The site on this putative cyclic nucleotide-binding protein from Legionellaceae posed a mixed chemical problem. A binder had to satisfy the backbone hydrogen-bonding groups of an exposed strand, cover its greasy side chains, and accommodate polar, arginine-bearing loops nearby. All structures and binding outcomes here came from computation, not experiment.

Target sequence: MDTINSLSQIDKIPMLSRASIFTGVGFIEQKMLADKCTVVAYKPEETVIEQGEIGDRLYIIIKGTVEVCVKTNSKGWKRINTLGPGDVFGEIAILRNIRRTARIVTITACQFLTINAKDFLDVYQYFPARARDNIQLVVAKRLQESGVYVRM

Starting binder: MRTYFVWVPKKDAELFDRILEEREEVDLTGVEIQRYDDDPEGVQYILIALSEEDMRQLQRVFRRRR

In silico complex, binder last:
């Protein structure tokens, strides 16, 4: 993982606006998010999120493709989804306060915007109510598609 | 009906296996069970098409018998 520090706040706002999960988030709130985001780069076949970890960040894909995997056998992982530019991952753990339900691995070289949970939630409280409702609806649908993680 | 990703510590996995096999206290009709024992610290199960009520019952039985 390499941090890219060359993008300005202005450059990050268009990248945030492409994320459909943030539909209805106002320009002021997008600027607030941009101020807290950093750009990071990953090589192909690098792990970004490990299954079972406490989620402390979310990611927005700027470039590249990732696979969403769950552990299935001795050393095997099953791909259950792939995500590309404009998609967000890592949001379920933060918004529902649960452990990561999957492993996220890069397929190609990737660039992400990333923001830690505290900074995201600090800005999230200022989102218009309709935008927060939409985000929660999307999260609920994704949780339904991904399943539920339970540690016995 | 949901898909549950269940992780059980290695020391308790044999018990959990017995609960799933016995099916005496939890109705698992129609549930697909996949078992993955590739982590030295625990066993992962994927329980497909399990109701919330049945998952809660499974947790209750496991806690009682552990």
């Amino acid at each position: 993982m390499d941090t890219i520090n060359s993008l300005s706040q202005i450059d990050k706002i268009p990248m945030l606006s492409r994320a459909s999960i943030f539909t209805g988030v106002g320009f002021i709130e997008q600027k607030m998010l941009a101020d807290k985001c950093t750009v990071v780069a990953y090589k192909p076949e690098e792990t970004v999120i490990e299954q079972g970890e406490i989620g402390d960040r979310l990611y927005i894909i700027i470039k590249g493709t990732v696979e969403v995997c769950v552990k299935t056998n001795s050393k095997g992982w099953k791909r259950i989804n792939t995500l590309g530019p404009g998609d967000v991952f890592g949001e379920i753990a933060i918004l529902r306060n649960i452990r990561r339900t999957a492993r996220i691995v890069t397929i190609t070289a990737c660039q992400f915007l990333t923001i830690n949970a505290k900074d995201f939630l600090d800005v999230y409280q200022y989102f218009p109510a309709r935008a927060r409702d939409n985000i929660q609806l999307v999260v609920a649908k994704r949780l339904q598609e991904s399943g539920v993680y339970v540690r016995m | 009906m949901r898909t549950y990703f269940v992780w059980v510590p290695k020391k308790d996995a044999e018990l959990f296996d017995r609960i799933l096999e016995e099916r005496e206290e939890v109705d698992l009709t129609g549930v697909e069970i996949q078992r993955y024992d590739d982590d030295p610290e625990g066993v992962q199960y994927i329980l497909i098409a399990l109701s919330e009520e049945d998952m809660r019952q499974l947790q209750r039985v496991f806690r009682r018998r552990r």

The 66-residue starting minibinder, which served as the first lead, paired its first strand with target V148, V150 and M152 through backbone hydrogen bonds. Binder V6, V8, F16, Q59 and F62 gathered around M152, the target's last residue.

## Variant 1

With T3->G/Q44->E, predicted binding was worse, and no reliable pose emerged. Binder T3 had made a backbone hydrogen bond with target V148, while Q44, on the third strand, had no steady contact. Glycine's flexibility may have frayed the pairing strand, though this variant alone could not separate the mutations.

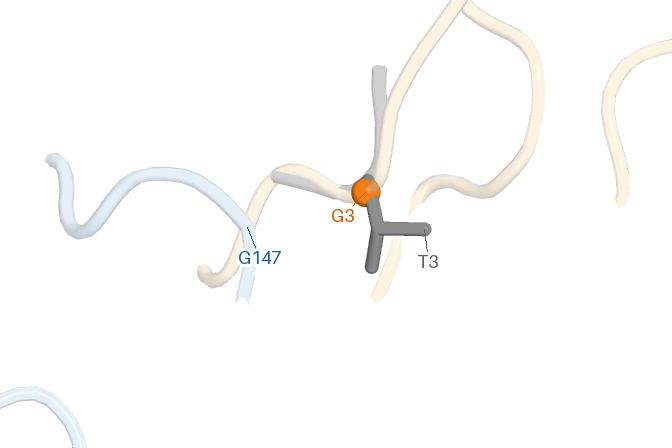
T3->G near target G147, overlaid on the earlier pose, with the old side chain gray, the new one orange and target residues blue. Throughout, dashed lines are the polar contacts of just the one model drawn; a bond that most other predictions lack is treated as absent in the text.

## Variant 2

V6->I/Q44->R tightened the predicted hold on the target, and both mutations were carried forward. Binder I6 lay against target M152 as valine had, offering one more carbon, while R44 only grazed target R96, N97 and I98. The pose shifted, bringing binder M1 onto target N73, Y4 onto target V150, and T3 into a hydrogen bond with target Q51. Neither mutation could be credited alone.

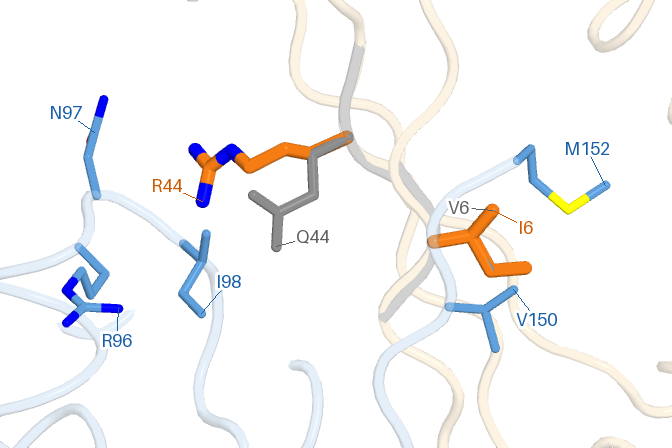
V6->I/Q44->R with target R96, N97, I98, V150 and M152, the old binder overlaid on the new pose.

## Variant 3

The I6->V/R44->E change decreased predicted affinity relative to the current lead. Binder V6 still met target M152, E44 settled against target R99, and E32 formed a salt bridge with target K71. These seemingly favorable charge pairings came with losses at the binder's N-terminus, including T3's bond to target Q51. This sequence differed from variant 1 only in retaining T3, implicating glycine in that earlier loss of pose.

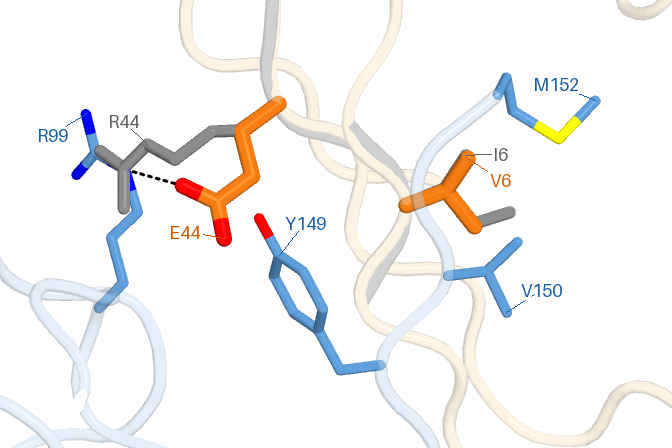
I6->V/R44->E with target R99, Y149, V150 and M152, the old binder overlaid on the new pose.

## Variant 4

As for W7->Y, the binder was predicted to bind about as well as before, and W7 stayed. Both residues made backbone hydrogen bonds with target V150 and M152 and rested against target R151. The smaller aromatic ring apparently sufficed beside that arginine.

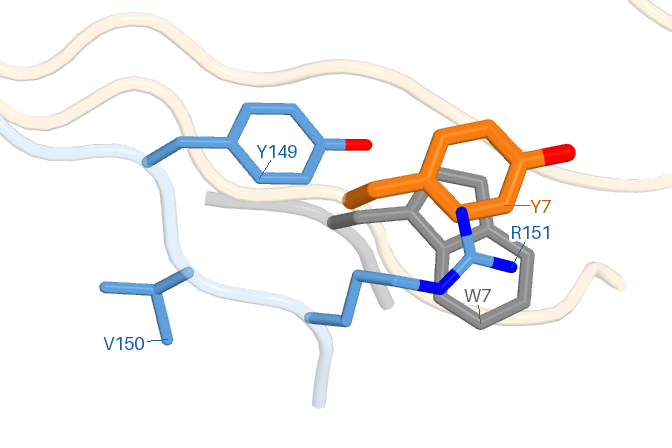
W7->Y beside target Y149, V150 and R151.

## Variant 5

R44->T/I48->L left the modelled hold looser than the current lead's. On the binder's third strand, T44 met target R99, and L48 added target N73 to the existing K71 contact. The pose shifted, however, and the three contacts gained elsewhere in variant 2 disappeared. Both mutations were dropped, their separate effects unresolved.

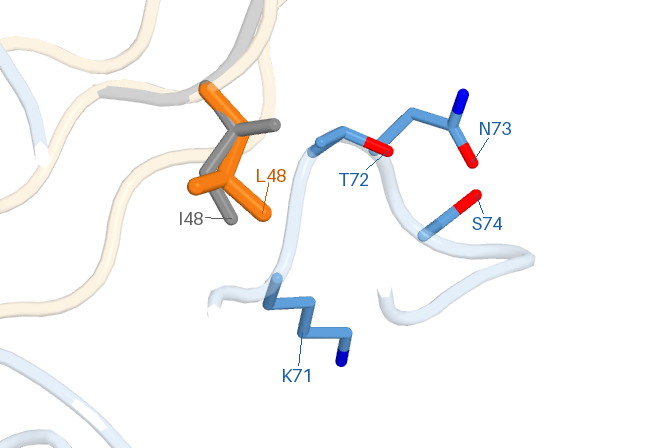
I48->L with target K71, T72, N73 and S74, the old binder overlaid on the new pose.

## Variant 6

F5->Y increased predicted affinity and joined the lead. The ring, on the binder's pairing strand, still packed against target T101, L143, G147 and Y149, and the backbone bonds to target V148 and V150 survived. Tyrosine added a hydrogen bond to target S146, suggesting that this largely nonpolar niche had a polar rim suited to a hydroxyl.

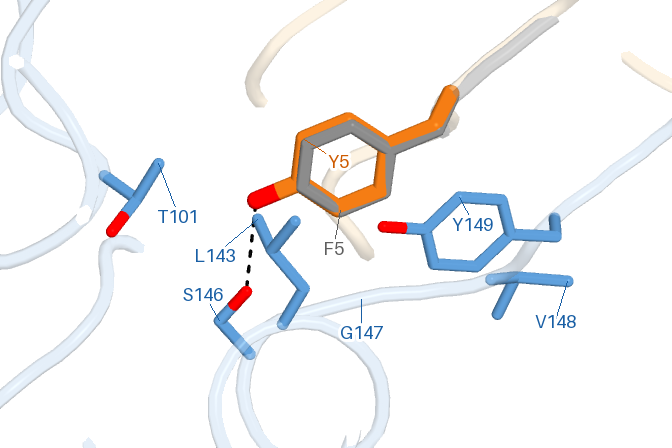
F5->Y among target T101, L143, S146, G147, V148 and Y149.

## Variant 7

With E32->F, the binder ended up binding worse in the prediction. On its second strand, glutamate had only brushed target G52, and phenylalanine only brushed target K71. These faint contacts did not explain the decline, though exchanging a charge for a ring with little to pack against may have been costly.

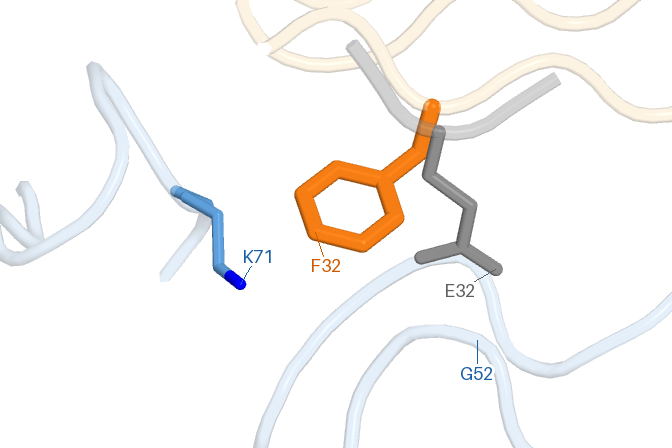
E32->F near target G52 and K71.

## Variant 8

F62->M made the computed hold tighter and was kept. Both side chains reached target M152 from the binder's second helix, so the contacts offered no clear explanation. A flexible methionine may have fitted around the target's methionine more easily than a rigid ring.

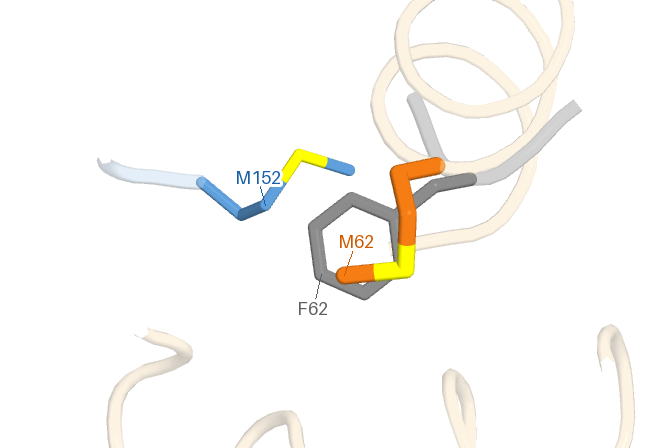
F62->M beside target M152.

## Variant 9

The R66->Y mutation lowered predicted affinity. The binder's terminal arginine had hydrogen-bonded to the backbone of target M152, whereas tyrosine found no steady partner. Contacts rearranged elsewhere too, with binder T3 losing target Q51 and E32 picking it up. Arginine's reach and hydrogen-bond donors probably suited the end of the target chain better.

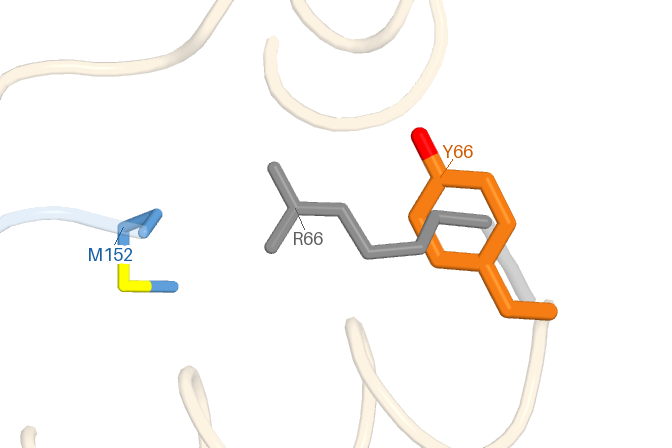
R66->Y near target M152.

## Variant 10

As for R2->T/T3->Q, predicted binding improved, and this variant became the current lead. Binder R2 had rested on target V148, while T2 touched target T72 and hydrogen-bonded to the backbone of K71. Binder Q3 kept the bonds to target Q51 and V148 and added others to the backbones of T101 and S146, plausibly because its longer amide could bridge them.

Binder M1 also moved from target N73 onto G147 and V148, and binder W7 gained target Y149. The benefit belonged to the pair, since neither mutation was tested alone.

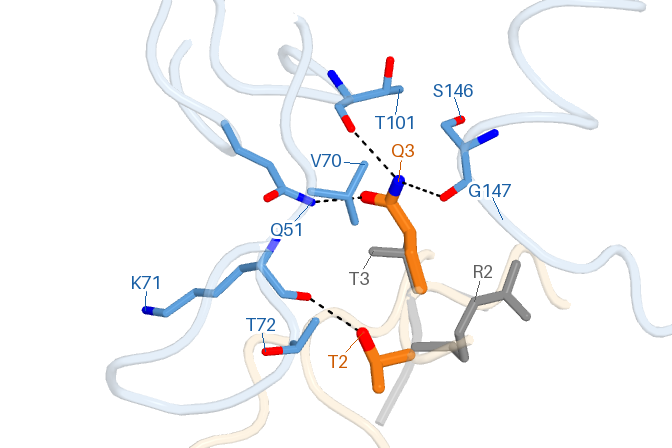
R2->T/T3->Q among target Q51, V70, K71, T72, T101, S146 and G147.

## Variant 11

M1->F left the predicted hold essentially as it was, so M1 remained. Phenylalanine covered the same target residues, S146, G147 and V148, although binder Y4 lost touch with target V150. This patch seemed to accept either nonpolar shape.

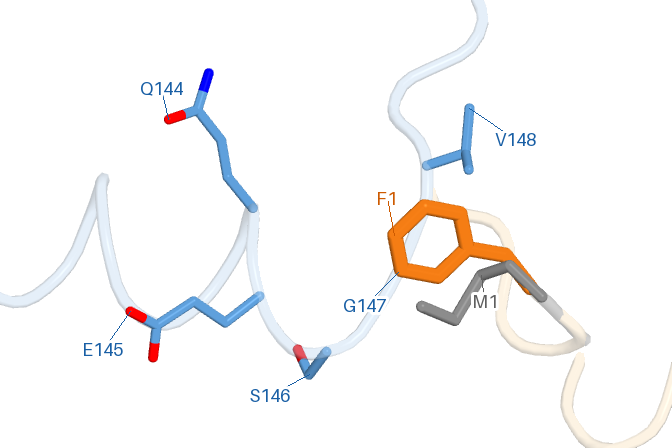
M1->F beside target Q144, E145, S146, G147 and V148.

## Variant 12

L58->K sharply decreased predicted affinity, leaving no dependable pose. Binder L58, on the second helix, had made only glancing contact with target M152. Its main role may therefore have been within the binder's hydrophobic core, where a charged lysine could disturb the packing that supported the interface.

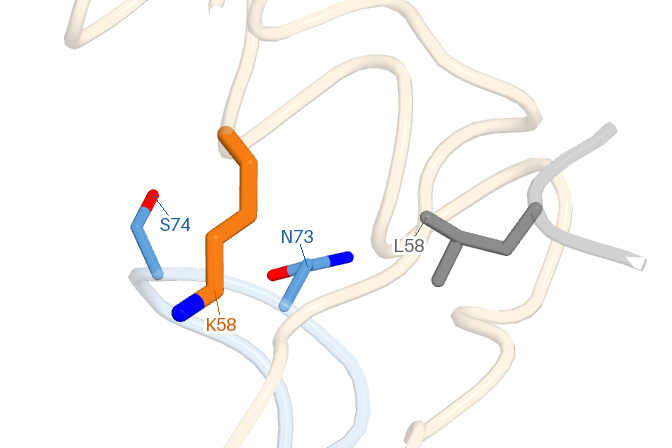
L58->K near target N73 and S74, overlaid on the earlier pose.

## Variant 13

With A49->G, modelled binding was worse. Alanine, in a binder loop, had touched target N73, and glycine made no steady contact. Binder M1 also lost target V148, and W7 lost target Y149. Removing the methyl group probably cost both a small packing surface and some loop rigidity.

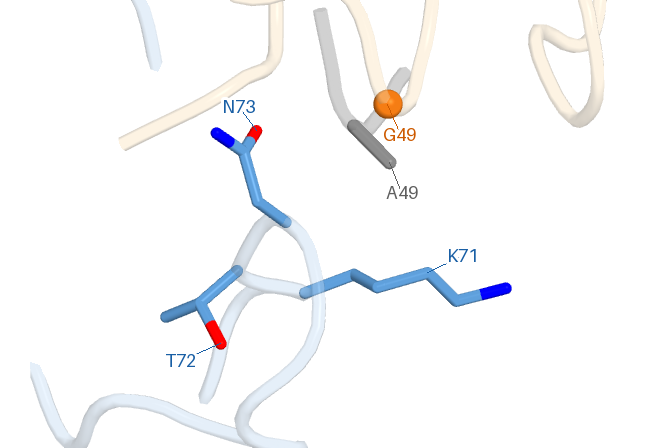
A49->G near target K71, T72 and N73.

## Variant 14

Q3->N/Q34->F loosened the predicted hold. Binder N3 retained all of glutamine's hydrogen-bond partners, and F34, on the second strand, added target G52 to the R99 contact. However, binder M1 moved from target G147 and V148 to T72 and N73, and T2 lost its bond to target K71. The shorter amide may have pulled the N-terminus out of place, but the new ring could also have been responsible.

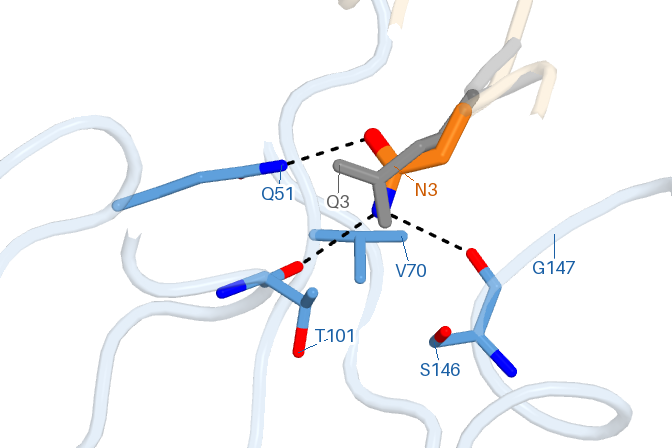
Q3->N among target Q51, V70, T101, S146 and G147.

## Variant 15

The L50->M change did not appreciably alter predicted affinity and was not kept. Neither side chain at this binder loop position made steady contact with the target, consistent with a conservative hydrophobic exchange outside the interface.

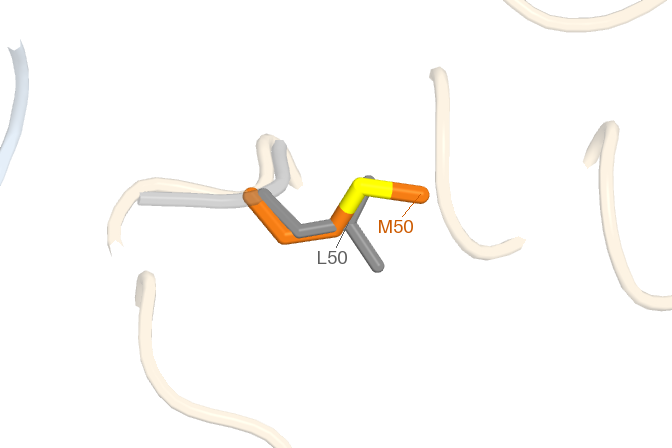
L50->M, with no target residue close enough to be drawn.

## Variant 16

As for Y5->F/M55->F, the binder was predicted to bind far worse. Binder F5 lacked the hydrogen bond to target S146 and, in a shifted pose, also lost the backbone pairing with target V148. On the second helix, binder M55 had covered target V150, whereas F55 met M152. Earlier leads had maintained the pairing with F5, so the bulkier residue at 55 may have driven the shift, though it was never tested alone.

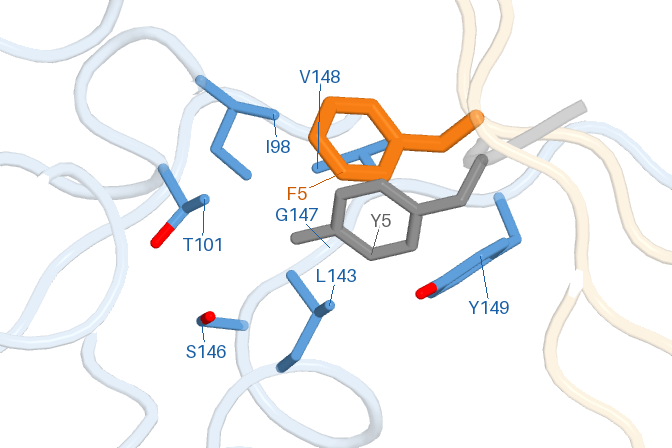
Y5->F among target I98, T101, L143, S146, G147, V148 and Y149.

## Variant 17

Y5->R/Y36->M left the predicted hold far looser, with no trustworthy pose. Binder Y5 had occupied the niche by target L143 and Y149, while Y36, on the second strand, had packed against target I98 and hydrogen-bonded to the backbone of R99. Arginine was probably a poor match for that niche, and methionine lacked tyrosine's hydroxyl, but their effects could not be separated.

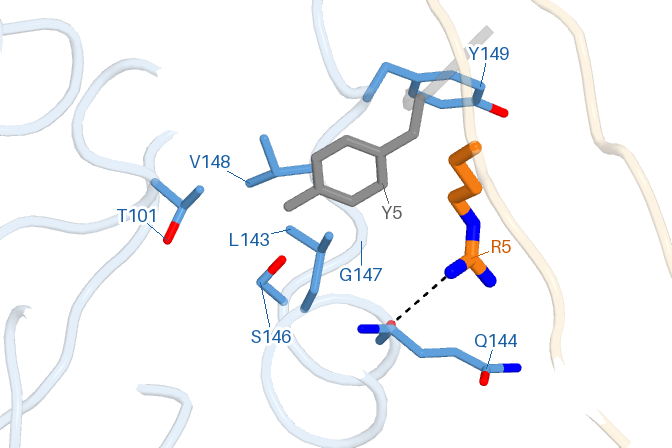
Y5->R near target T101, L143, S146 and Y149, overlaid on the earlier pose.

## Variant 18

M1->D greatly decreased predicted affinity. Where methionine had covered target S146, G147 and V148, aspartate merely skimmed Q144. The pose shifted, binder T2 lost target K71 and T72, and Q3 lost its bond to target Q51. Given that phenylalanine had been tolerated, this position apparently needed nonpolar bulk, which a short carboxylate could not supply.

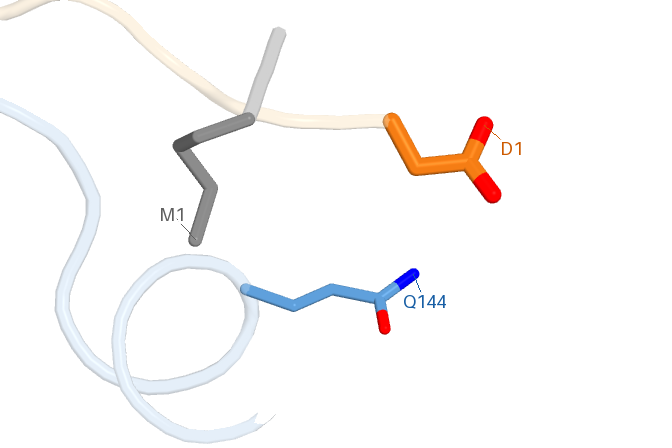
M1->D near target Q144, the old binder overlaid on the new pose.

## The final lead

The best design was variant 10, which carried R2->T/T3->Q/F5->Y/V6->I/Q44->R/F62->M relative to the start. It was predicted to bind far better than the starting binder, with a confidently modelled interface.

Final binder: MTQYYIWVPKKDAELFDRILEEREEVDLTGVEIQRYDDDPEGVRYILIALSEEDMRQLQRVMRRRR

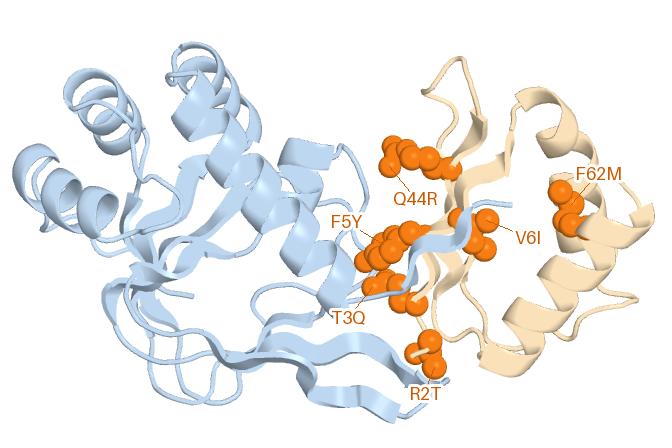
The final complex, with the target pale blue, the binder pale orange and side chains that differ from the start as orange spheres.

## What the target wanted

The predictions favored a binder strand paired with target V148, V150 and M152. Along this segment they favored a sizeable nonpolar residue at binder position 1, the polar T2/Q3 pair reaching target Q51, K71, T101 and S146, tyrosine at 5 for both packing and hydrogen bonding, and either tested aromatic at 7.

Around target M152, the preferred arrangement was a largely hydrophobic cradle including binder I6, V8, F16 and M62, with R66 bonding to the target backbone. Binder M55 covered target V150, Y36 engaged target I98 and R99, and A49 touched target N73. R44 accompanied an improvement but had no steady contact in the final model.

The predictions disfavored glycine at binder positions 3 and 49, aspartate at 1, lysine at 58, phenylalanine at 32 and tyrosine at 66. Arginine at 5 and phenylalanine at 55 were also suspect, though tested only in pairs. New contacts generally did not help when they came at the expense of those anchoring the binder's N-terminus.